Designing an antibody against a NIPSNAP family protein

The target is a NIPSNAP family protein from an Alphaproteobacteria bacterium, possibly a single domain of it: MLYELRTYNAAPGKIDALNARFRDHTCDLFAKHGIGVAGFWINRADPNQLIYICTFQDAAQMESAWATFRDDPDWQKAKGESERDGPLVSSIESVVMDPTDYSTMA

The starting design is an antibody Fv, numbered sequentially along each chain: VH: EVQLVESGGGLVKPGGSLKLSCTASGFTFSKYIMSWVRQTPEKRLEWVAFIFPDGDLQYYPDTVKGRFTISRDNAENTLYLQMSSLKSEDTAIYYCARQEKSTMDYWGLGTTLTVSS VL: DIQMTQSPSSLSASLGGRVTITCKASQDIVYMLAWYQHKPGKGPRLLIHYASRLEPGIPSRFSGSGSGRDYSFSISNLEPEDVATYYCLQDLQGYSFGAGTKLELK

Computed backbone of the complex, before any changes:
């Protein structure tokens, strides 16, 4: 099992729109493309920061899942419509992680 | 075979206007996001605009926003770039490109715009 | 906007050799990086997308890798037809190209 920590810094004033896109579109598209999710969090010290953890079988499945998600016309349309007034996200950080043998999520 | 053929380039004075065209064949044009990208005399590539398949969403970088308009005619398989308030820094080879897989997979040969006094 | 710093600006190598070109993004681009080959009088040719995925018909001697902000592109077993200018492109937010690397044979 492979894990990916993703940190999104929303563009100014866009955190609610970013959350809405995840709620209304992104989560269903993740499921469609085999991108598992352990959870979504807002950083308590910086409420403009959305943090979530994805789960994958292995590195090959992770690469394929993101590729098919990115290429999905439904995703491209949802992204385009939500960003008519500019991008929702200023930056993304990604850390790919292996579980330890004491992790409860393994 | 995918083909993209740009036309309409030429010499224009600063402040002038010009409309570029790109005729597409060999694929279902109306299914694809289409882009304009330019190559400057310094050999830099700069994205200029893209437009969604039904034409309802268009995007521009700040350098051309308000001066350039991308449009498409799906019945004629043609992409357009209307340029106005042209500046010397708009001098470039302009390429038409098809987007699949979130990036541009086929490009034309380009048409040259020169903006000079 | 996301800026791409491509290195080197030019390089010279022998037939049958190997070259490596790098691109550094101003922020994490989460593998959203493509590599293009451009020859005079032709349109750019897409070689690699999603950092490491070869396009159909591209020889396996072309390869790409990287993560976060740092990405690499390599050509092994250099052939005369590989003489070109190479560009990276980020496609996470809009499109931003590296400045290009001109490859010449010794």
């Amino acid at each position: 099992m492979l894990y990916e920590l993703r940190t999104y810094n929303a563009a100014p004033g866009k955190i609610d729109a970013l959350n809405a896109r995840f709620r209304d579109h992104t989560c269903d598209l993740f499921a469609k493309h085999g991108i598992g999710v352990a959870g979504f969090w807002i950083n308590r010290a910086d409420p403009n920061q959305l943090i979530y953890i994805c789960t994958f079988q292995d590195a090959a499945q992770m690469e394929s899942a993101w590729a098919t998600f990115r290429d999905d016309p439904d995703w491209q349309k949802a992204k385009g419509e939500s960003e008519r007034d500019g991008p929702l996200v200023s930056s993304i950080e990604s850390v790919v992680m292996d579980p330890t043998d004491y992790s409860t999520m393994a | 075979e995918v083909q993209l053929v740009e036309s309409g380039g030429g010499l224009v004075k600063p402040g002038g206007s010009l409309k570029l065209s790109c005729t597409a064949s060999g694929f279902t044009f109306s299914k694809y996001i289409m882009s304009w990208v330019r190559q400057t005399p310094e050999k830099r590539l700069e994205w200029v605009a893209f437009i969604f398949p039904d034409g309802d969403l268009q995007y521009y970088p700040d350098t051309v926003k308000g001066r350039f308009t991308i449009s498409r005619d799906n019945a004629e398989n043609t992409l357009y770039l209307q340029m106005s308030s042209l500046k010397s820094e708009d001098t470039a080879i302009y390429y038409c490109a098809r987007q699949e897989k979130s990036t541009m997979d086929y490009w034309g040969l380009g048409t040259t715009l020169t903006v000079s006094s | 906007d996301i800026q791409m710093t491509q290195s080197p600006s030019s390089l010279s190598a022998s037939l049958g050799g190997r070259v490596t070109i790098t691109c550094k993004a101003s922020q994490d681009i989460v593998y959203m990086l493509a590599w293009y080959q451009h020859k005079p009088g032709k349109g750019p040719r897409l070689l690699i997308h999603y950092a490491s995925r070869l396009e159909p018909g591209i020889p396996s001697r072309f390869s790409g890798s990287g993560s976060g902000r740092d990405y690499s592109f390599s050509i092994s077993n250099l052939e005369p037809e590989d003489v070109a200018t190479y560009y990276c492109l980020q496609d996470l937010q809009g499109y931003s190209f590296g400045a290009g690397t001109k490859l010449e044979l010794k």

The heavy chain lies against a target helix, with its CDR-H2 loop covering Q76, K77, G80 and E81, and its CDR-H3 meeting D71. The light chain touches the target's helical W66, A67 and R70 and the stretch from V89 to S94, mostly strand. Every structure and change in binding here is computed, and none is measured. Each design is compared with the best so far, called the baseline.

1. What happens with heavy-chain F52W, Y59L and S102Y plus light-chain Y50E? Heavy-chain F52 rests on target Q76 and K77, Y59 hydrogen-bonds to the G80 backbone, and S102's backbone bonds to D71. Light-chain Y50 covers W66 and R70. Predicted affinity falls sharply, and no reliable pose emerges. Altering three aromatic contacts together may be too disruptive.

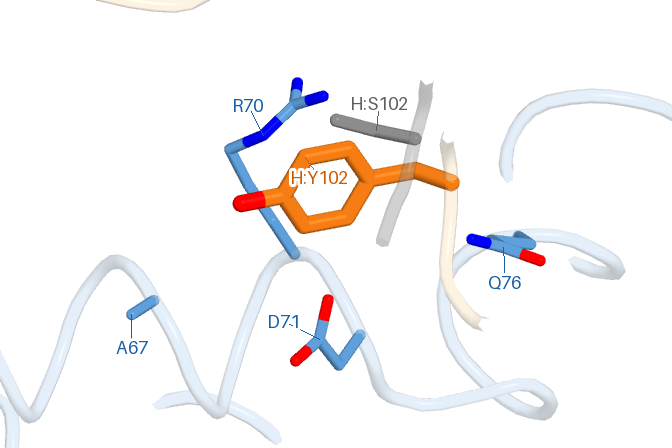
Heavy-chain S102Y near target R70, D71 and Q76, with the old side chain gray, the new one orange and target residues blue. Only one of the repeated predictions is pictured each time, with dashes for its possible hydrogen bonds; a bond that most other predictions lack is treated as absent in the text.

2. How do heavy-chain Q99I and S102G fare? Q99 grazes target Q76, while S102 has its backbone bond to D71. The design is predicted to bind much worse, and its placement is uncertain. Glycine could loosen CDR-H3, or isoleucine could alter its packing.

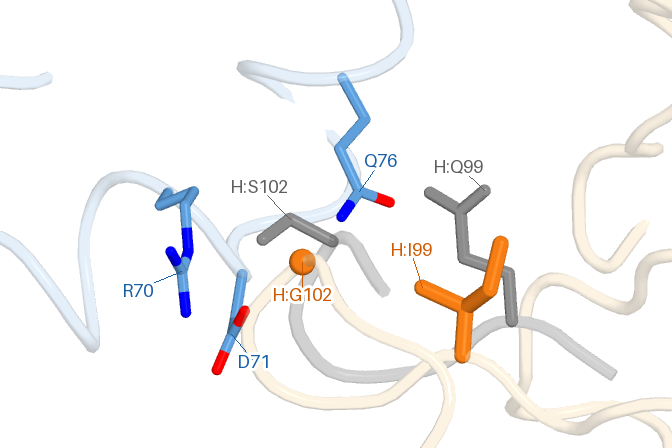
Heavy-chain S102G and Q99I beside target R70, D71 and Q76.

3. What about heavy-chain D54E and K101H? D54 forms a salt bridge with target K77, and K101 leans on D71. The modelled interface improves, making this the baseline. E54 keeps the bridge, while H101 hydrogen-bonds to D71 and adds backbone bonds to R70 and D71. These bonds plausibly explain the gain, though neither swap is tested alone.

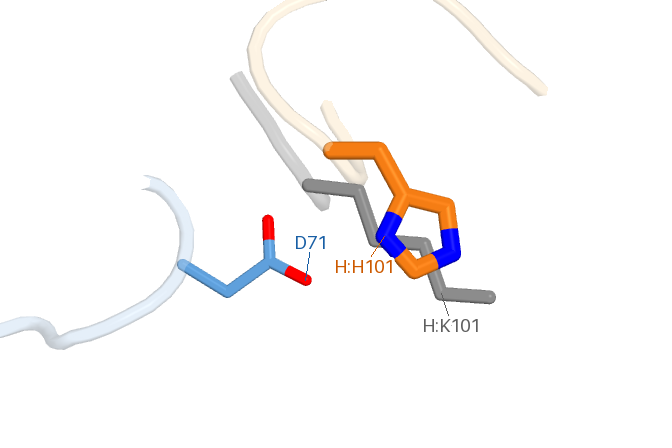
Heavy-chain K101H next to target D71.

4. Is there room for heavy-chain L57F and S102L with light-chain D28G and D91Q? Heavy-chain L57 nestles among target K77, G80, E81 and R84, and S102 now only brushes R70 and D71. Light-chain D28 touches I92 and E93 and bonds to the S94 backbone, while D91 has no stable contact. The calculation strongly disfavors the design and cannot place it dependably. Crowding at heavy-chain 57 or losing the strand bond might contribute.

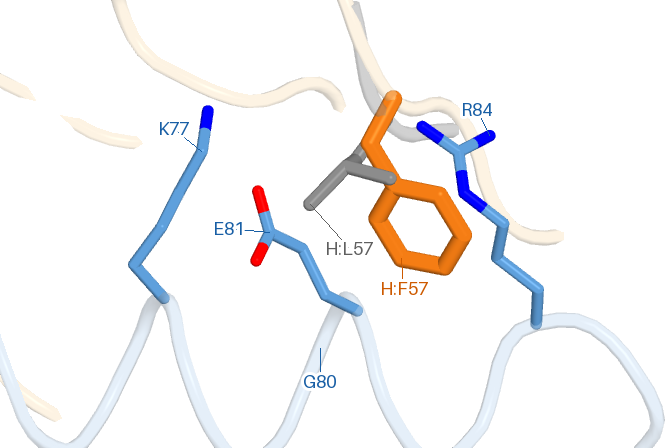
Heavy-chain L57F, overlaid on the earlier pose, with target K77, G80, E81 and R84.

5. Where do heavy-chain F52I and S102R with light-chain M32L and S52R lead? Heavy-chain F52 lies on target Q76 and K77, with S102 skimming R70 and D71. Light-chain M32 rests on R70, and S52 has no lasting contact. This is a far poorer predicted binder, with no settled pose. Possible causes include the lost ring and added positive charge near R70.

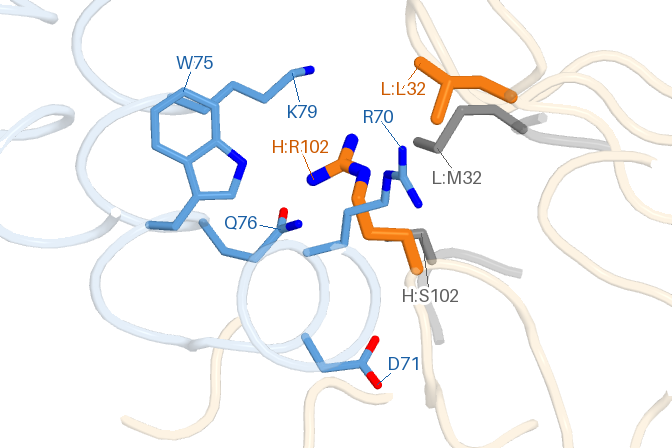
Heavy-chain S102R and light-chain M32L among target R70, D71, W75, Q76 and K79.

6. What follows from heavy-chain Y59R and S102D plus light-chain D91S and L92I? Heavy-chain Y59 covers and bonds to target G80, and S102 is near R70 and D71. Light-chain D91 makes no regular contact, and L92 grazes K79 and I92. The modelled interface deteriorates badly, leaving the pose in doubt. A flexible arginine may not replace a ring lying over the helix backbone, but the other swaps could also matter.

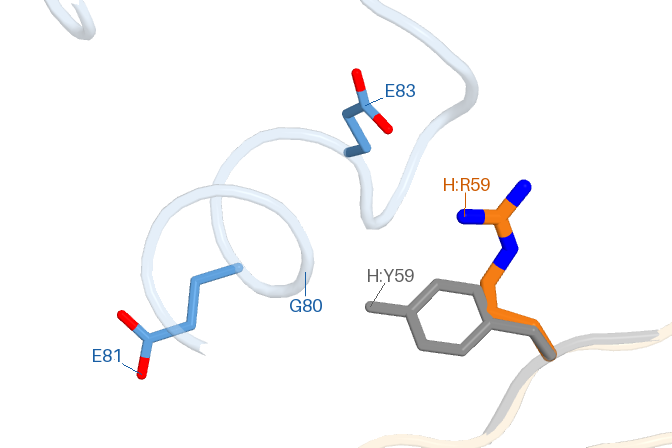
Heavy-chain Y59R, superimposed on the earlier pose, near target G80, E81 and E83.

7. How does heavy-chain H101N combine with light-chain Y50W? The histidine bonds to target R70 and D71, and the tyrosine packs against E63 and R70. Predicted affinity falls. The tryptophan adds contact with W66, but the asparagine, while still bonded to R70, loses its hydrogen bonds to D71. That loss may outweigh the extra packing.

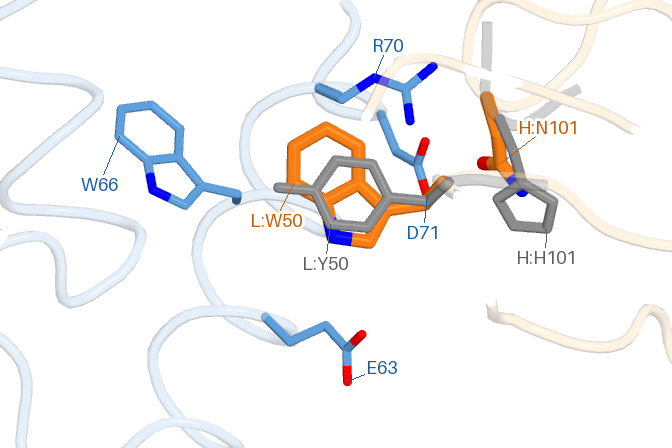
Light-chain Y50W and heavy-chain H101N with target E63, W66, R70 and D71.

8. Do heavy-chain M104F and light-chain Y31R make a difference? M104 has no steady target contact, and Y31 just reaches V96. The design is predicted to bind better and becomes the baseline. F104 stays off the target, and R31 brushes E63. Light-chain Y50 gains A67 and Q93 gains P87, while light-chain V30 leaves I92 and heavy-chain H101 loses its backbone bond to D71. Attraction to E63 may help, but the contacts give no clear explanation.

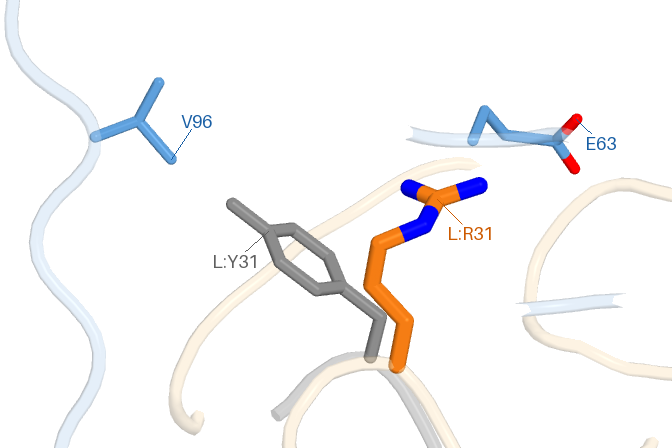
Light-chain Y31R with target E63 and V96.

9. What comes of heavy-chain F52A and light-chain D28N? F52 now spans target Q76, K77 and G80, while D28 touches E93 and bonds to the S94 backbone. Predicted affinity drops steeply. A52 loses the helix, N28 only skims the strand, and heavy-chain Y59 lets go of G80. Heavy-chain I33, H101 and S102 gain contacts, apparently too little to replace these anchors.

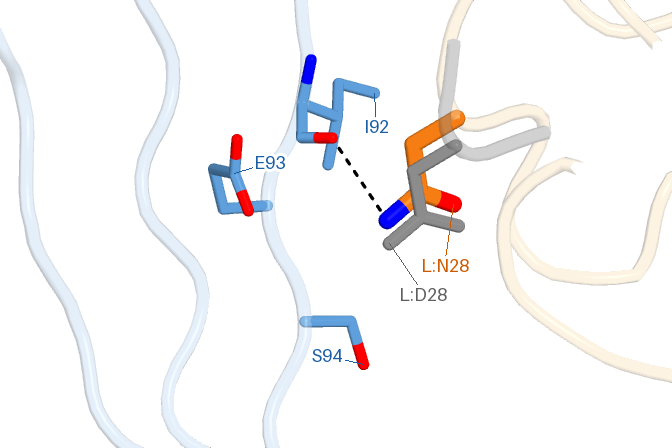
Light-chain D28N beside target I92, E93 and S94.

10. And heavy-chain L57K with light-chain D28S? L57 sits among target K77, G80, E81 and R84, and D28 holds the strand at E93 and S94. The design is heavily disfavored by the calculation, which finds no convincing arrangement. Lysine may be repelled by K77 and R84, and serine may be too short to reach S94.

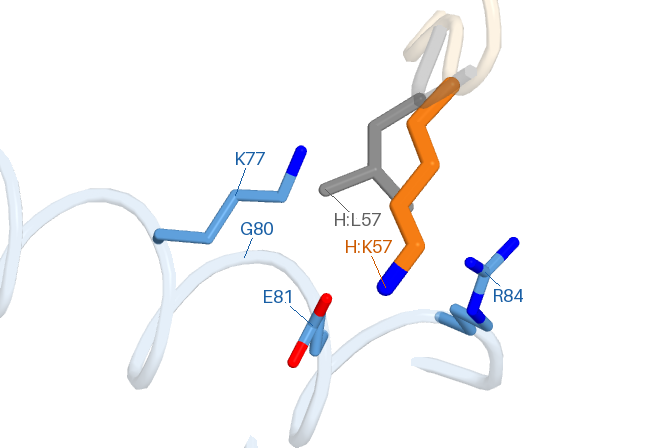
Heavy-chain L57K, laid onto the earlier pose, among target K77, G80, E81 and R84.

11. What does heavy-chain F52Y do alongside light-chain R53T? F52 covers target Q76, K77 and G80, while R53 pairs with E63 and touches A67. The result is a much poorer predicted binder. Y52 keeps the packing and adds a bond to the Q76 backbone, but T53 loses the target and light-chain Y50 slips off A67. The broken salt bridge is a likely cost.

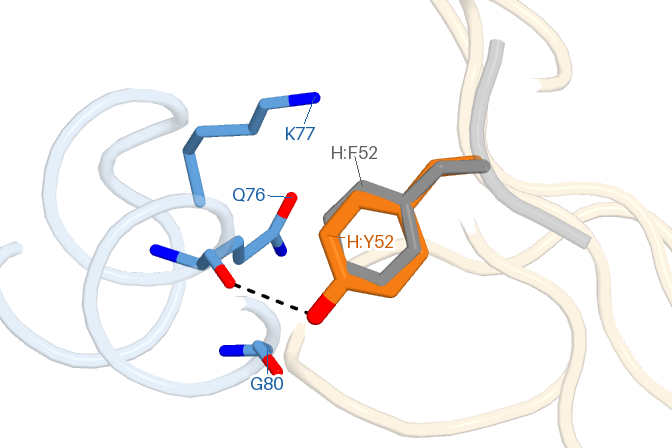
Heavy-chain F52Y against target Q76, K77 and G80.

12. How do heavy-chain F52D and light-chain D28I turn out? The phenylalanine lies along target Q76, K77 and G80, and the aspartate meets E93 and S94. The design is predicted to bind far worse, with no trustworthy pose. Aspartate probably cannot replace the ring's broad surface, and isoleucine's side chain cannot hydrogen-bond.

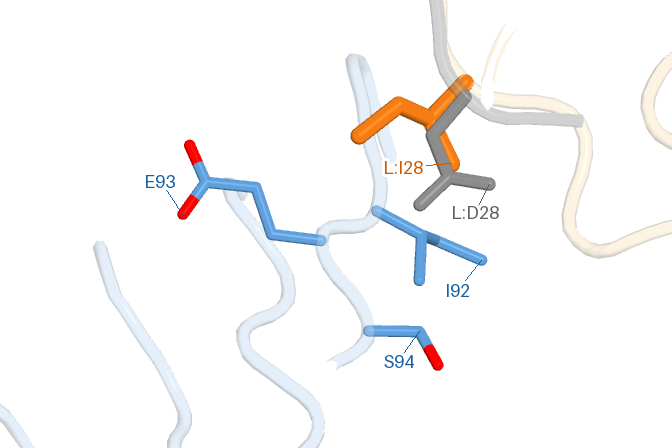
Light-chain D28I near target I92, E93 and S94.

13. What if heavy-chain H101K accompanies light-chain Y50K? H101 bonds to target R70 and D71, and Y50 spans E63, W66, A67 and R70. The modelled interface deteriorates greatly, and the binding position is unresolved. The starting design accommodates lysine at heavy-chain 101, which casts more suspicion on trading the tyrosine ring for a positive charge beside R70.

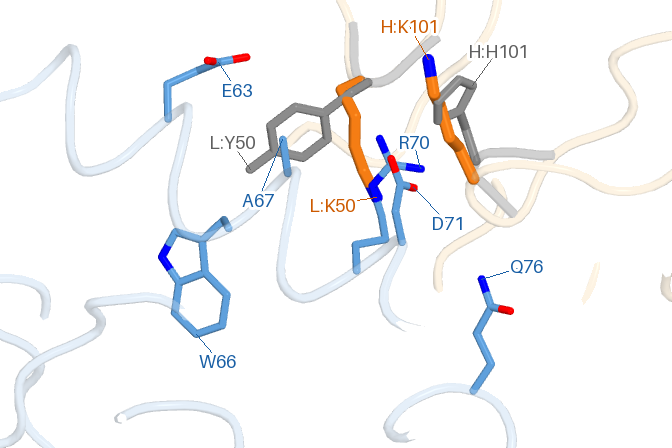
Light-chain Y50K and heavy-chain H101K, overlaid on the earlier pose, with target E63, W66, A67, R70, D71 and Q76.

14. How does heavy-chain F52Y fare with light-chain Y50L? F52 rests on target Q76, K77 and G80, and Y50 on E63, W66, A67 and R70. The calculation disfavors the pair. Y52 again bonds to Q76 but leaves G80, and L50 keeps only A67. Light-chain S52 gains a bond to E63 and V30 regains I92, seemingly without offsetting the lost packing. F52Y's own effect remains unknown.

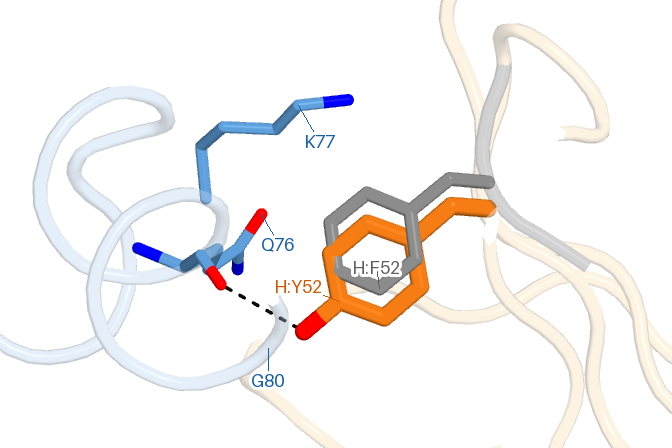
Heavy-chain F52Y with target Q76, K77 and G80.

15. What results from heavy-chain Q58T with light-chain M32E, L33V and E55Q? Only M32 steadily touches the target, at R70. Predicted affinity rises, and all four swaps join the baseline. E32 keeps that packing and adds a salt bridge to R70, the other three stay off the target, and light-chain Q93 leaves P87. The new charge pair is the likeliest reason, though it is not isolated.

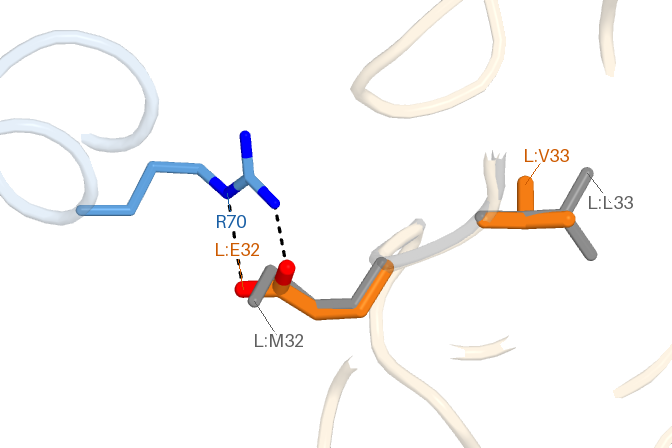
Light-chain M32E and L33V near target R70.

Design 15 is the best overall and is predicted to bind far better than the start, with a confidently modelled interface. It carries heavy-chain D54E, Q58T, K101H and M104F and light-chain Y31R, M32E, L33V and E55Q: VH: EVQLVESGGGLVKPGGSLKLSCTASGFTFSKYIMSWVRQTPEKRLEWVAFIFPEGDLTYYPDTVKGRFTISRDNAENTLYLQMSSLKSEDTAIYYCARQEHSTFDYWGLGTTLTVSS VL: DIQMTQSPSSLSASLGGRVTITCKASQDIVREVAWYQHKPGKGPRLLIHYASRLQPGIPSRFSGSGSGRDYSFSISNLEPEDVATYYCLQDLQGYSFGAGTKLELK

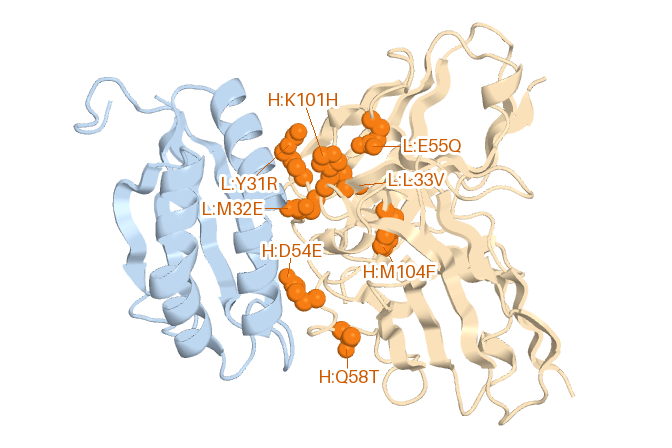
The whole final complex, with the target pale blue, the binder pale orange and the changed side chains as orange spheres.

The predictions favor a binder that matches this target's charges. In the final model, acidic heavy-chain E54 and D56 pair with target K77, acidic light-chain E32 and D91 with R70, and basic light-chain R31 and R53 with E63. Heavy-chain H101 supplies hydrogen bonds at R70 and D71.

They also favor broad packing over the helices, from aromatic heavy-chain F52 and Y59, hydrophobic heavy-chain L57 and aromatic light-chain Y50. Along the strand, polar light-chain Q93, Q27 and D28 bond to the backbone of target V89, S90 and S94.

The calculation disfavors designs that replace those packing residues, alter light-chain D28 or heavy-chain S102, or remove light-chain R53. Because swaps always come in groups, these are cautions rather than verdicts on single residues. The favored approach keeps the rings and backbone bonds in place and adds complementary polar contacts around them.